The target is an N-acetyltransferase from Flavobacteriaceae: MKVSVEKNLERRRYETEVNGYTAFIEYIKAKNAIYLTHTEVPVQLEGHGVGTAMVKEVLNRLKEEGDKVAPLCPFVAAFIKKNREWVPMVADGYNVG

The starting antibody Fv, with heavy (HC) and light (LC) chains each numbered sequentially: VH: EVQLQQSGADLVKPGASVKLSCTASGFSSDGITFHWVKQRPEQGLEWIGRIRPDYGNTKYDPKFQGKATITTDTSSNTAYLQLSSLTSEDTAVYYCASIENINGKLVAYWGQGTSVTVSS VL: DIQMTQSPASLSASVGETVTITCRASGNILSFLAWYQQKQGKSPQLLVYSTSNLADGVPSRFSGSGSGTQYSLKINSLQPEDFGSYYCQHSFSAPSTFGGGTKLEIK

The two are predicted to dock like this:
Amino acid sequence: MKVSVEKNLERRRYETEVNGYTAFIEYIKAKNAIYLTHTEVPVQLEGHGVGTAMVKEVLNRLKEEGDKVAPLCPFVAAFIKKNREWVPMVADGYNVG
Amino acid sequence: EVQLQQSGADLVKPGASVKLSCTASGFSSDGITFHWVKQRPEQGLEWIGRIRPDYGNTKYDPKFQGKATITTDTSSNTAYLQLSSLTSEDTAVYYCASIENINGKLVAYWGQGTSVTVSS
Amino acid sequence: DIQMTQSPASLSASVGETVTITCRASGNILSFLAWYQQKQGKSPQLLVYSTSNLADGVPSRFSGSGSGTQYSLKINSLQPEDFGSYYCQHSFSAPSTFGGGTKLEIK
């Protein structure tokens, strides 16, 4: 499953809109990494895999842009821990276990 | 009670532009998402696009890119649909609509429709 | 972008009959599908949202079902007031496209 993700520069988050509800991942741009700090999936979108699809699309976009990720958000960290192909994107000094 | 009141019918010439309005009243304090829908005579519904209340975020069907421009005036709770370079294909009724979640149930509000006739 | 294919385009049925209208999405819409009724000269009215939830005031003879890419609206025991046009619409993503519509005529 694939969702459309847009970067909201004003709110400093990646967003996906499904059925009129917005799920998002907040970020902070640091010198050597993109910190993914908080993930929110509205209750109305739970149970559909929207959160997981959004994380995957955000990571794809960051990979294409040459960025490394600090997965400070537990949801993102858990995703990478389960999907080890993304581990090379984790910035130095961080790990997902 | 939420109501969507649309502007009156328009008769316009090919090549001109028209700007339709849709004013919301009776909704809660946070503003609403306005959708615009086209219906040509004796034909189906076509989604044009929508504008969200936060900073005017818009999305359009690619078929209407360059034809339609959706804007809002938050002080008057009004959305606008501007149609440019009008042709006979733009002759239609145009609806505005809003889908609201009230206590976990969806409610759809539709304006009465605005008839646009493009004639030579 | 997701396209909705609705069938049949037109349908005639008698009062008391049961009819089914179908919509196929060109991709998975995760059950984010609505059904609208439009009577001639009037604005559309929401019948069903999220596949199977009846909007307030909609008679229980209407029901929606489906998942993935295949969805249906069923009208049991047709009444004279049920004639008109019916449209599905997905809301999974923009553009939130409509099906082509079904004109229901009652005899």

Every structure and binding outcome here is predicted, and none comes from an experiment.

Q: HC p.Tyr55Asn replaces a CDR-H2 ring that grazes target Asn8 and Arg11. Should this variant bind worse than the starting design?

A: No, it is predicted to bind about the same, so the start remains the incumbent. Asn55 makes no lasting contact, suggesting that the ring contributes little in this pose.

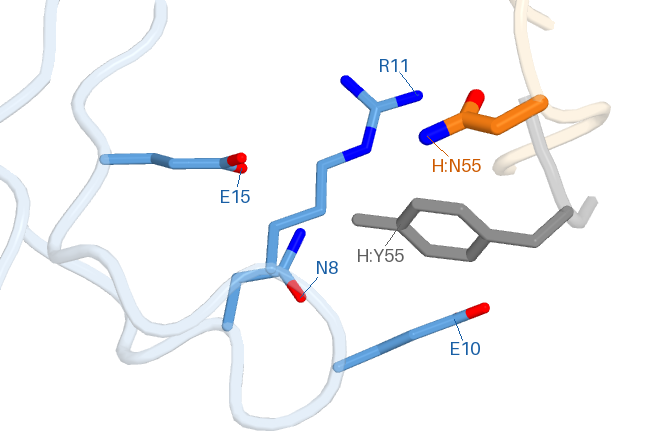
HC p.Tyr55Asn, with the old side chain gray, the new one orange, and target Asn8, Glu10, Arg11 and Glu15 blue. Each close-up shows one of several predicted models, with close polar atoms joined by dashes; the text counts only contacts that most of the models share.

Q: HC Lys59 forms a salt bridge with target Glu6. Does binding survive p.Lys59His intact?

A: No, predicted binding weakens. The variant cannot be placed reliably on the target. Histidine, shorter and mostly uncharged, probably cannot maintain the bridge.

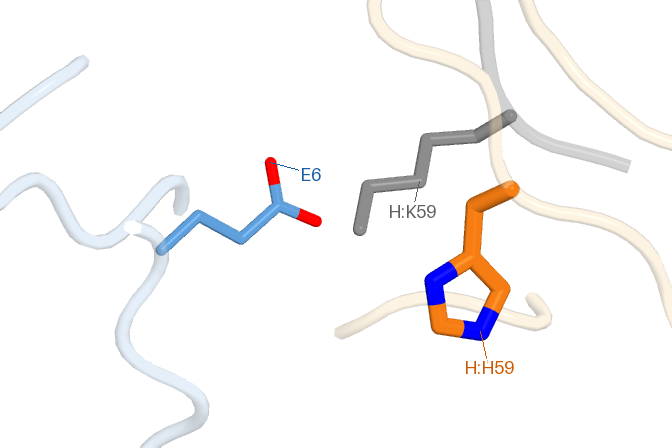
HC p.Lys59His with target Glu6.

Q: LC p.Leu30Ile alters a residue resting on target Met1, and LC p.Ala94Pro one with no stable contact. Which binds more tightly, this double variant or the incumbent?

A: The variant is predicted to, and both changes are kept. Ile30 touches target His48 as well as Met1, while Pro94 meets target Glu17. Added packing or a stiffer CDR-L3 may help, but neither change can be credited alone.

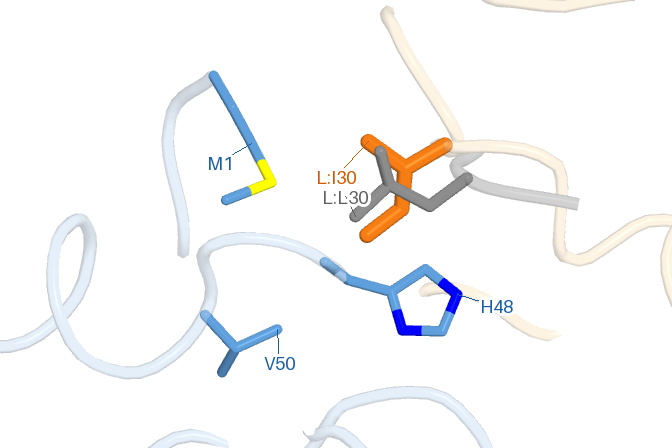
LC p.Leu30Ile with target Met1, His48 and Val50.

Q: LC Phe32, in CDR-L1, lies against target Val18, Asn19 and His48. Does p.Phe32Ser leave binding unchanged?

A: No, modelled binding goes up, making this the incumbent. Ser32 touches only Asn19, and the pose shifts. HC Arg50 moves its salt bridge from target Glu17 to Glu6, which loses its bridge to HC Lys59. HC Arg52 gains bridges to target Glu6 and Glu15 but loses a hydrogen bond to Thr22. Removing the ring seems to let the arginines settle better against this acidic surface.

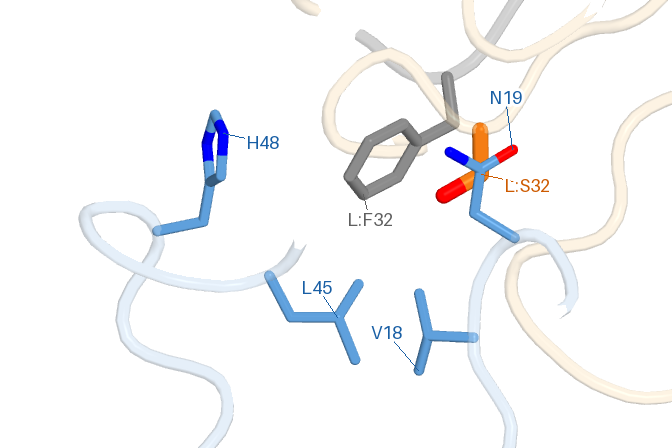
LC p.Phe32Ser with target Val18, Asn19, Leu45 and His48.

Q: HC Asn101, in CDR-H3, rests against target Tyr21. Does p.Asn101Phe enhance affinity?

A: No, predicted affinity is greatly diminished. No dependable pose emerges, so it is only a guess that the ring is too bulky beside Tyr21.

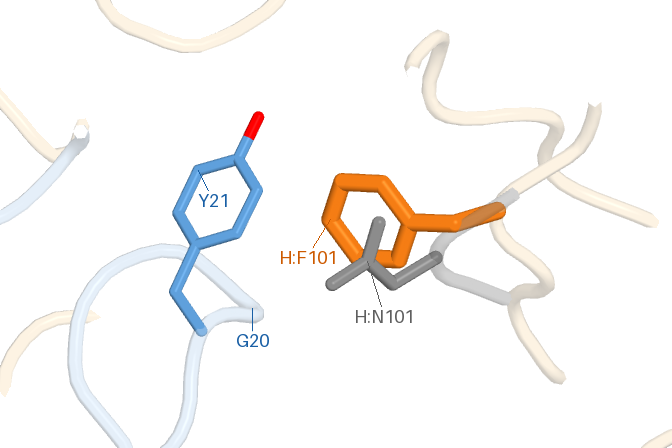
HC p.Asn101Phe superimposed on the earlier pose, with target Gly20 and Tyr21.

Q: HC Pro53, in CDR-H2, has no consistent target contact. Should p.Pro53Ala bind worse than the incumbent?

A: No, it is expected to bind better, and it is carried forward. Ala53 makes no steady contact either, but its neighbours rearrange. HC Tyr55 meets target Asn8 and hydrogen-bonds to Glu15, while HC Asp54 releases Asn8. HC Arg52 packs against target Glu17 and loses its Glu15 bridge. Removing proline's backbone constraint may let the loop fit better.

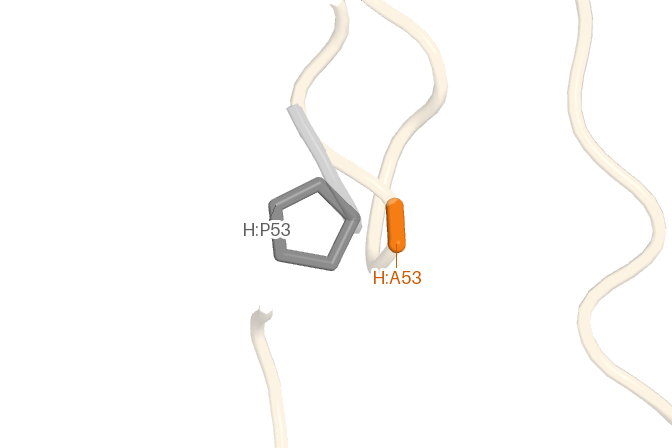
HC p.Pro53Ala, with no target residue near enough to show.

Q: The backbone of HC Gly104 hydrogen-bonds to target Tyr21. Does binding survive p.Gly104Thr intact?

A: No, it weakens sharply in the prediction. The hydrogen bond persists, although HC Arg52 loses its packing against target Glu17. These contacts hardly explain so large a drop; CDR-H3 may need glycine's flexibility.

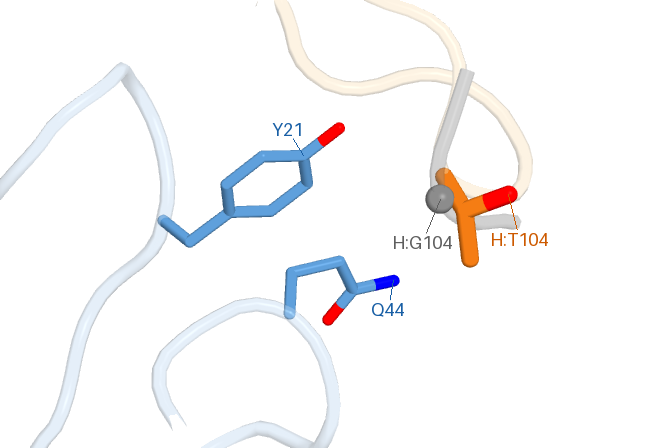
HC p.Gly104Thr with target Tyr21 and Gln44.

Q: LC p.Ser32Phe restores the ring where serine touches target Asn19. Which binds more tightly, variant or incumbent?

A: The incumbent, by a wide predicted margin. Phe32 regains target Val18 and His48, and the pose shifts. HC Arg50 returns to target Glu17, and HC Lys59 replaces both arginines in bridging Glu6. The ring's extra packing apparently costs a better heavy-chain arrangement.

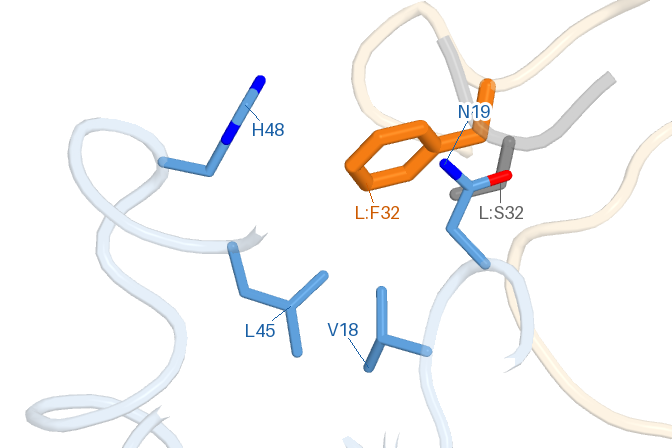
LC p.Ser32Phe with target Val18, Asn19, Leu45 and His48.

Q: HC Asn101 contacts target Tyr21, and LC Ser93 brushes target Ser4. Does combining HC p.Asn101Phe with LC p.Ser93Asn leave binding unchanged?

A: No, computed binding falls steeply. The antibody docks differently, with Phe101 against target Arg61, Glu64 and Glu65, and Asn93 hydrogen-bonded to target Lys68. These contacts probably signal a lost fit at the original site, though this variant cannot apportion the blame.

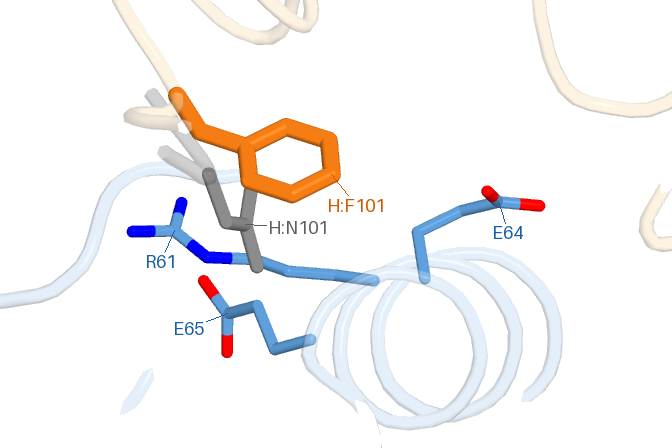
HC p.Asn101Phe with target Arg61, Glu64 and Glu65, the old binder overlaid on the new pose.

Q: LC Ser91, in CDR-L3, shares a backbone-to-backbone hydrogen bond with target Asn19. Does p.Ser91Thr enhance affinity?

A: No, predicted affinity is diminished. Thr91 keeps that bond and adds another to Asn19, so the contacts do not explain the loss. Its extra methyl group may crowd the site.

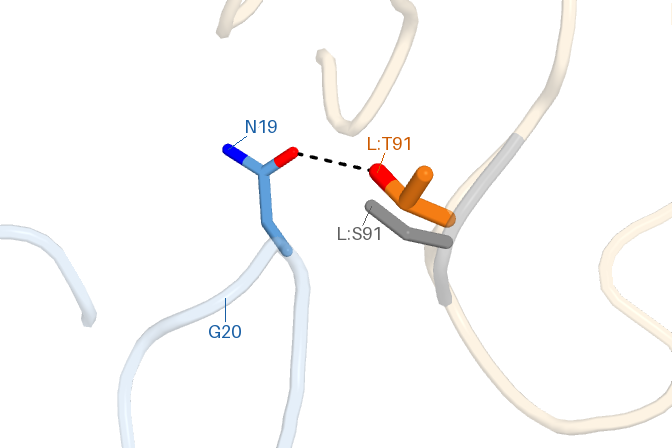
LC p.Ser91Thr with target Asn19 and Gly20.

Q: HC p.Asn101Phe is now made alone in the Ala53 incumbent, replacing the asparagine against target Tyr21. Should it bind worse?

A: Yes, it is predicted to bind far worse. Phe101 again meets target Arg61, Glu64 and Glu65 in a different pose. This change thus suffices to move the antibody, probably because the ring fits poorly at Tyr21.

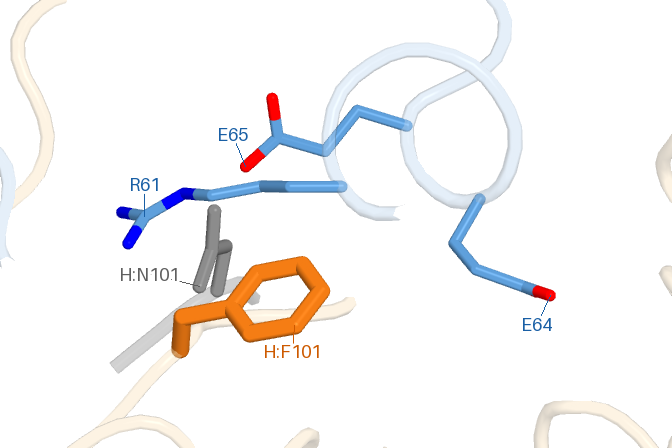
HC p.Asn101Phe beside target Arg61, Glu64 and Glu65, with the old binder aligned to the new pose.

Q: Does binding survive LC p.Ser91Asp, at the serine whose backbone bonds to that of target Asn19?

A: Not intact: modelled binding weakens greatly. Asp91 retains the bond and presses against Asn19. HC Leu106 slides from target Gly20 to Asn19, and HC Arg52 leaves target Glu17 for Glu15. As with threonine, extra bulk may be unwelcome, and negative charge near an acidic surface could add to the cost.

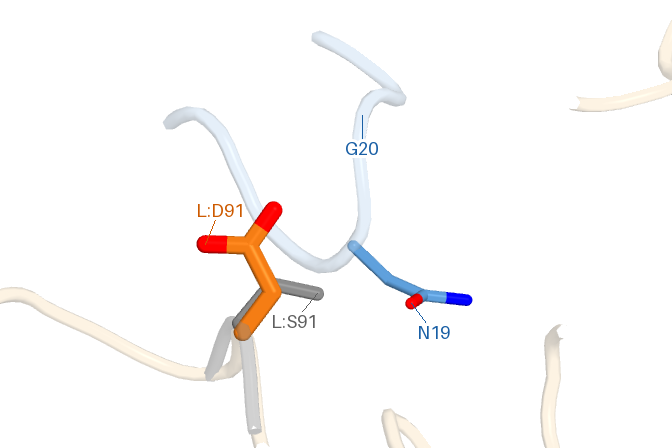
LC p.Ser91Asp with target Asn19 and Gly20.

Q: LC p.Ser32Phe and LC p.Ser93Asn together replace serines that respectively touch target Asn19 and skim Ser4. Does the variant or the incumbent bind more tightly?

A: The incumbent is predicted to, by far. Phe32 covers target Val18, Asn19, Leu45 and His48, and Asn93 hydrogen-bonds to the backbone of target Lys2 and Ser4. The heavy chain gains contacts with target Glu15 and Glu17, but LC Ile30 and Phe92 lose target Val18, and HC Lys59 loses Glu6. The ring is the likelier cause, given its effect alone.

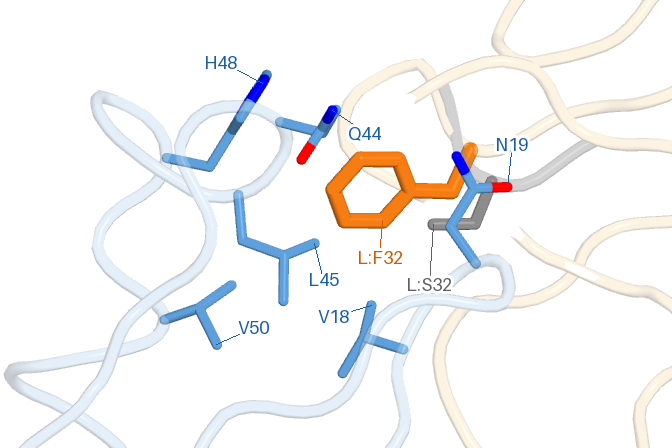
LC p.Ser32Phe with target Val18, Asn19, Gln44, Leu45, His48 and Val50.

Q: HC Arg50 bridges to target Glu6, while LC framework residue Tyr49 just reaches target Tyr21. Do HC p.Arg50Lys and LC p.Tyr49Phe together leave binding unchanged?

A: No, predicted binding drops substantially. Phe49 still only grazes Tyr21, but Lys50 pairs with target Glu17. HC Arg52 moves from Glu17 to Glu15, and HC Tyr55 trades Glu15 for the backbone of target Lys7. The rearranged charge network is a plausible cause, although neither change is tested alone.

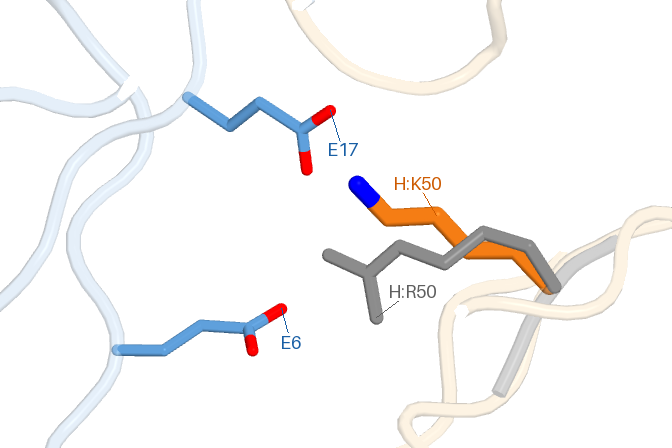
HC p.Arg50Lys with target Glu6 and Glu17.

Q: HC Leu106, in CDR-H3, sits against target Gly20 and Tyr21. Does p.Leu106Met enhance affinity?

A: No, computed affinity is much lower. Met106 merely brushes target Asn19. New links from HC Arg52 to target Glu15 and from LC Ser91 to Asn19 do not compensate. Branched leucine probably fits this surface better than flexible methionine.

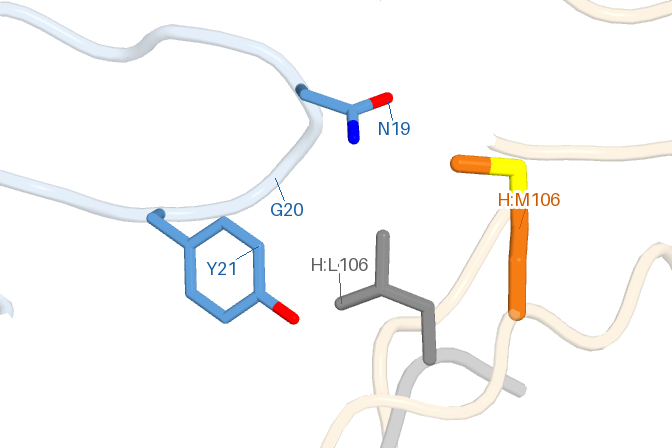
HC p.Leu106Met with target Asn19, Gly20 and Tyr21.

The best design, predicted to bind far better than the start, carries HC p.Pro53Ala with LC p.Leu30Ile, p.Phe32Ser and p.Ala94Pro: VH: EVQLQQSGADLVKPGASVKLSCTASGFSSDGITFHWVKQRPEQGLEWIGRIRADYGNTKYDPKFQGKATITTDTSSNTAYLQLSSLTSEDTAVYYCASIENINGKLVAYWGQGTSVTVSS VL: DIQMTQSPASLSASVGETVTITCRASGNIISSLAWYQQKQGKSPQLLVYSTSNLADGVPSRFSGSGSGTQYSLKINSLQPEDFGSYYCQHSFSPPSTFGGGTKLEIK

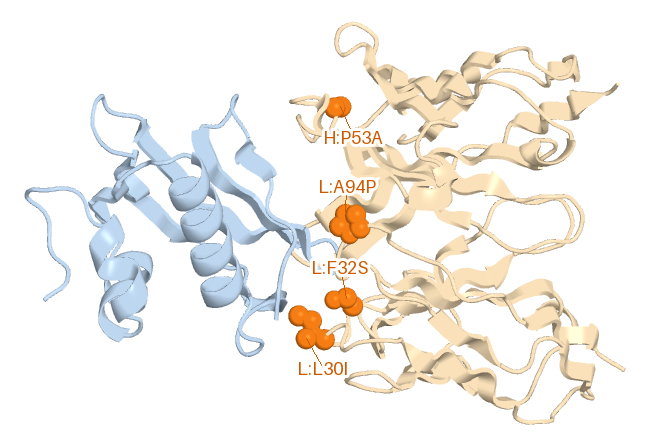
The final complex, with the target pale blue, the binder pale orange and side chains that differ from the start as orange spheres.

For this target, the predictions favor arginines at HC 50 and 52 facing target Glu6, with Arg52 also reaching Glu17 and HC Lys59 alongside. They prefer alanine to proline at HC 53, where the neighbouring Tyr55 then engages target Asn8 and Glu15. Around target Gly20 and Tyr21, they favor compact Asn101, flexible Gly104 and branched Leu106 on the HC.

On the LC, they favor small serines at 32 and 91 beside target Asn19, and hydrophobic Ile30 and Phe92 against target Val18; the gain from Ile30 and Pro94 is seen only as a pair. They disfavor phenylalanine at LC 32 or HC 101, and threonine or aspartate at LC 91. Extra local contacts do not ensure better predicted binding, especially when they disturb the arginines' hold on the target's glutamates.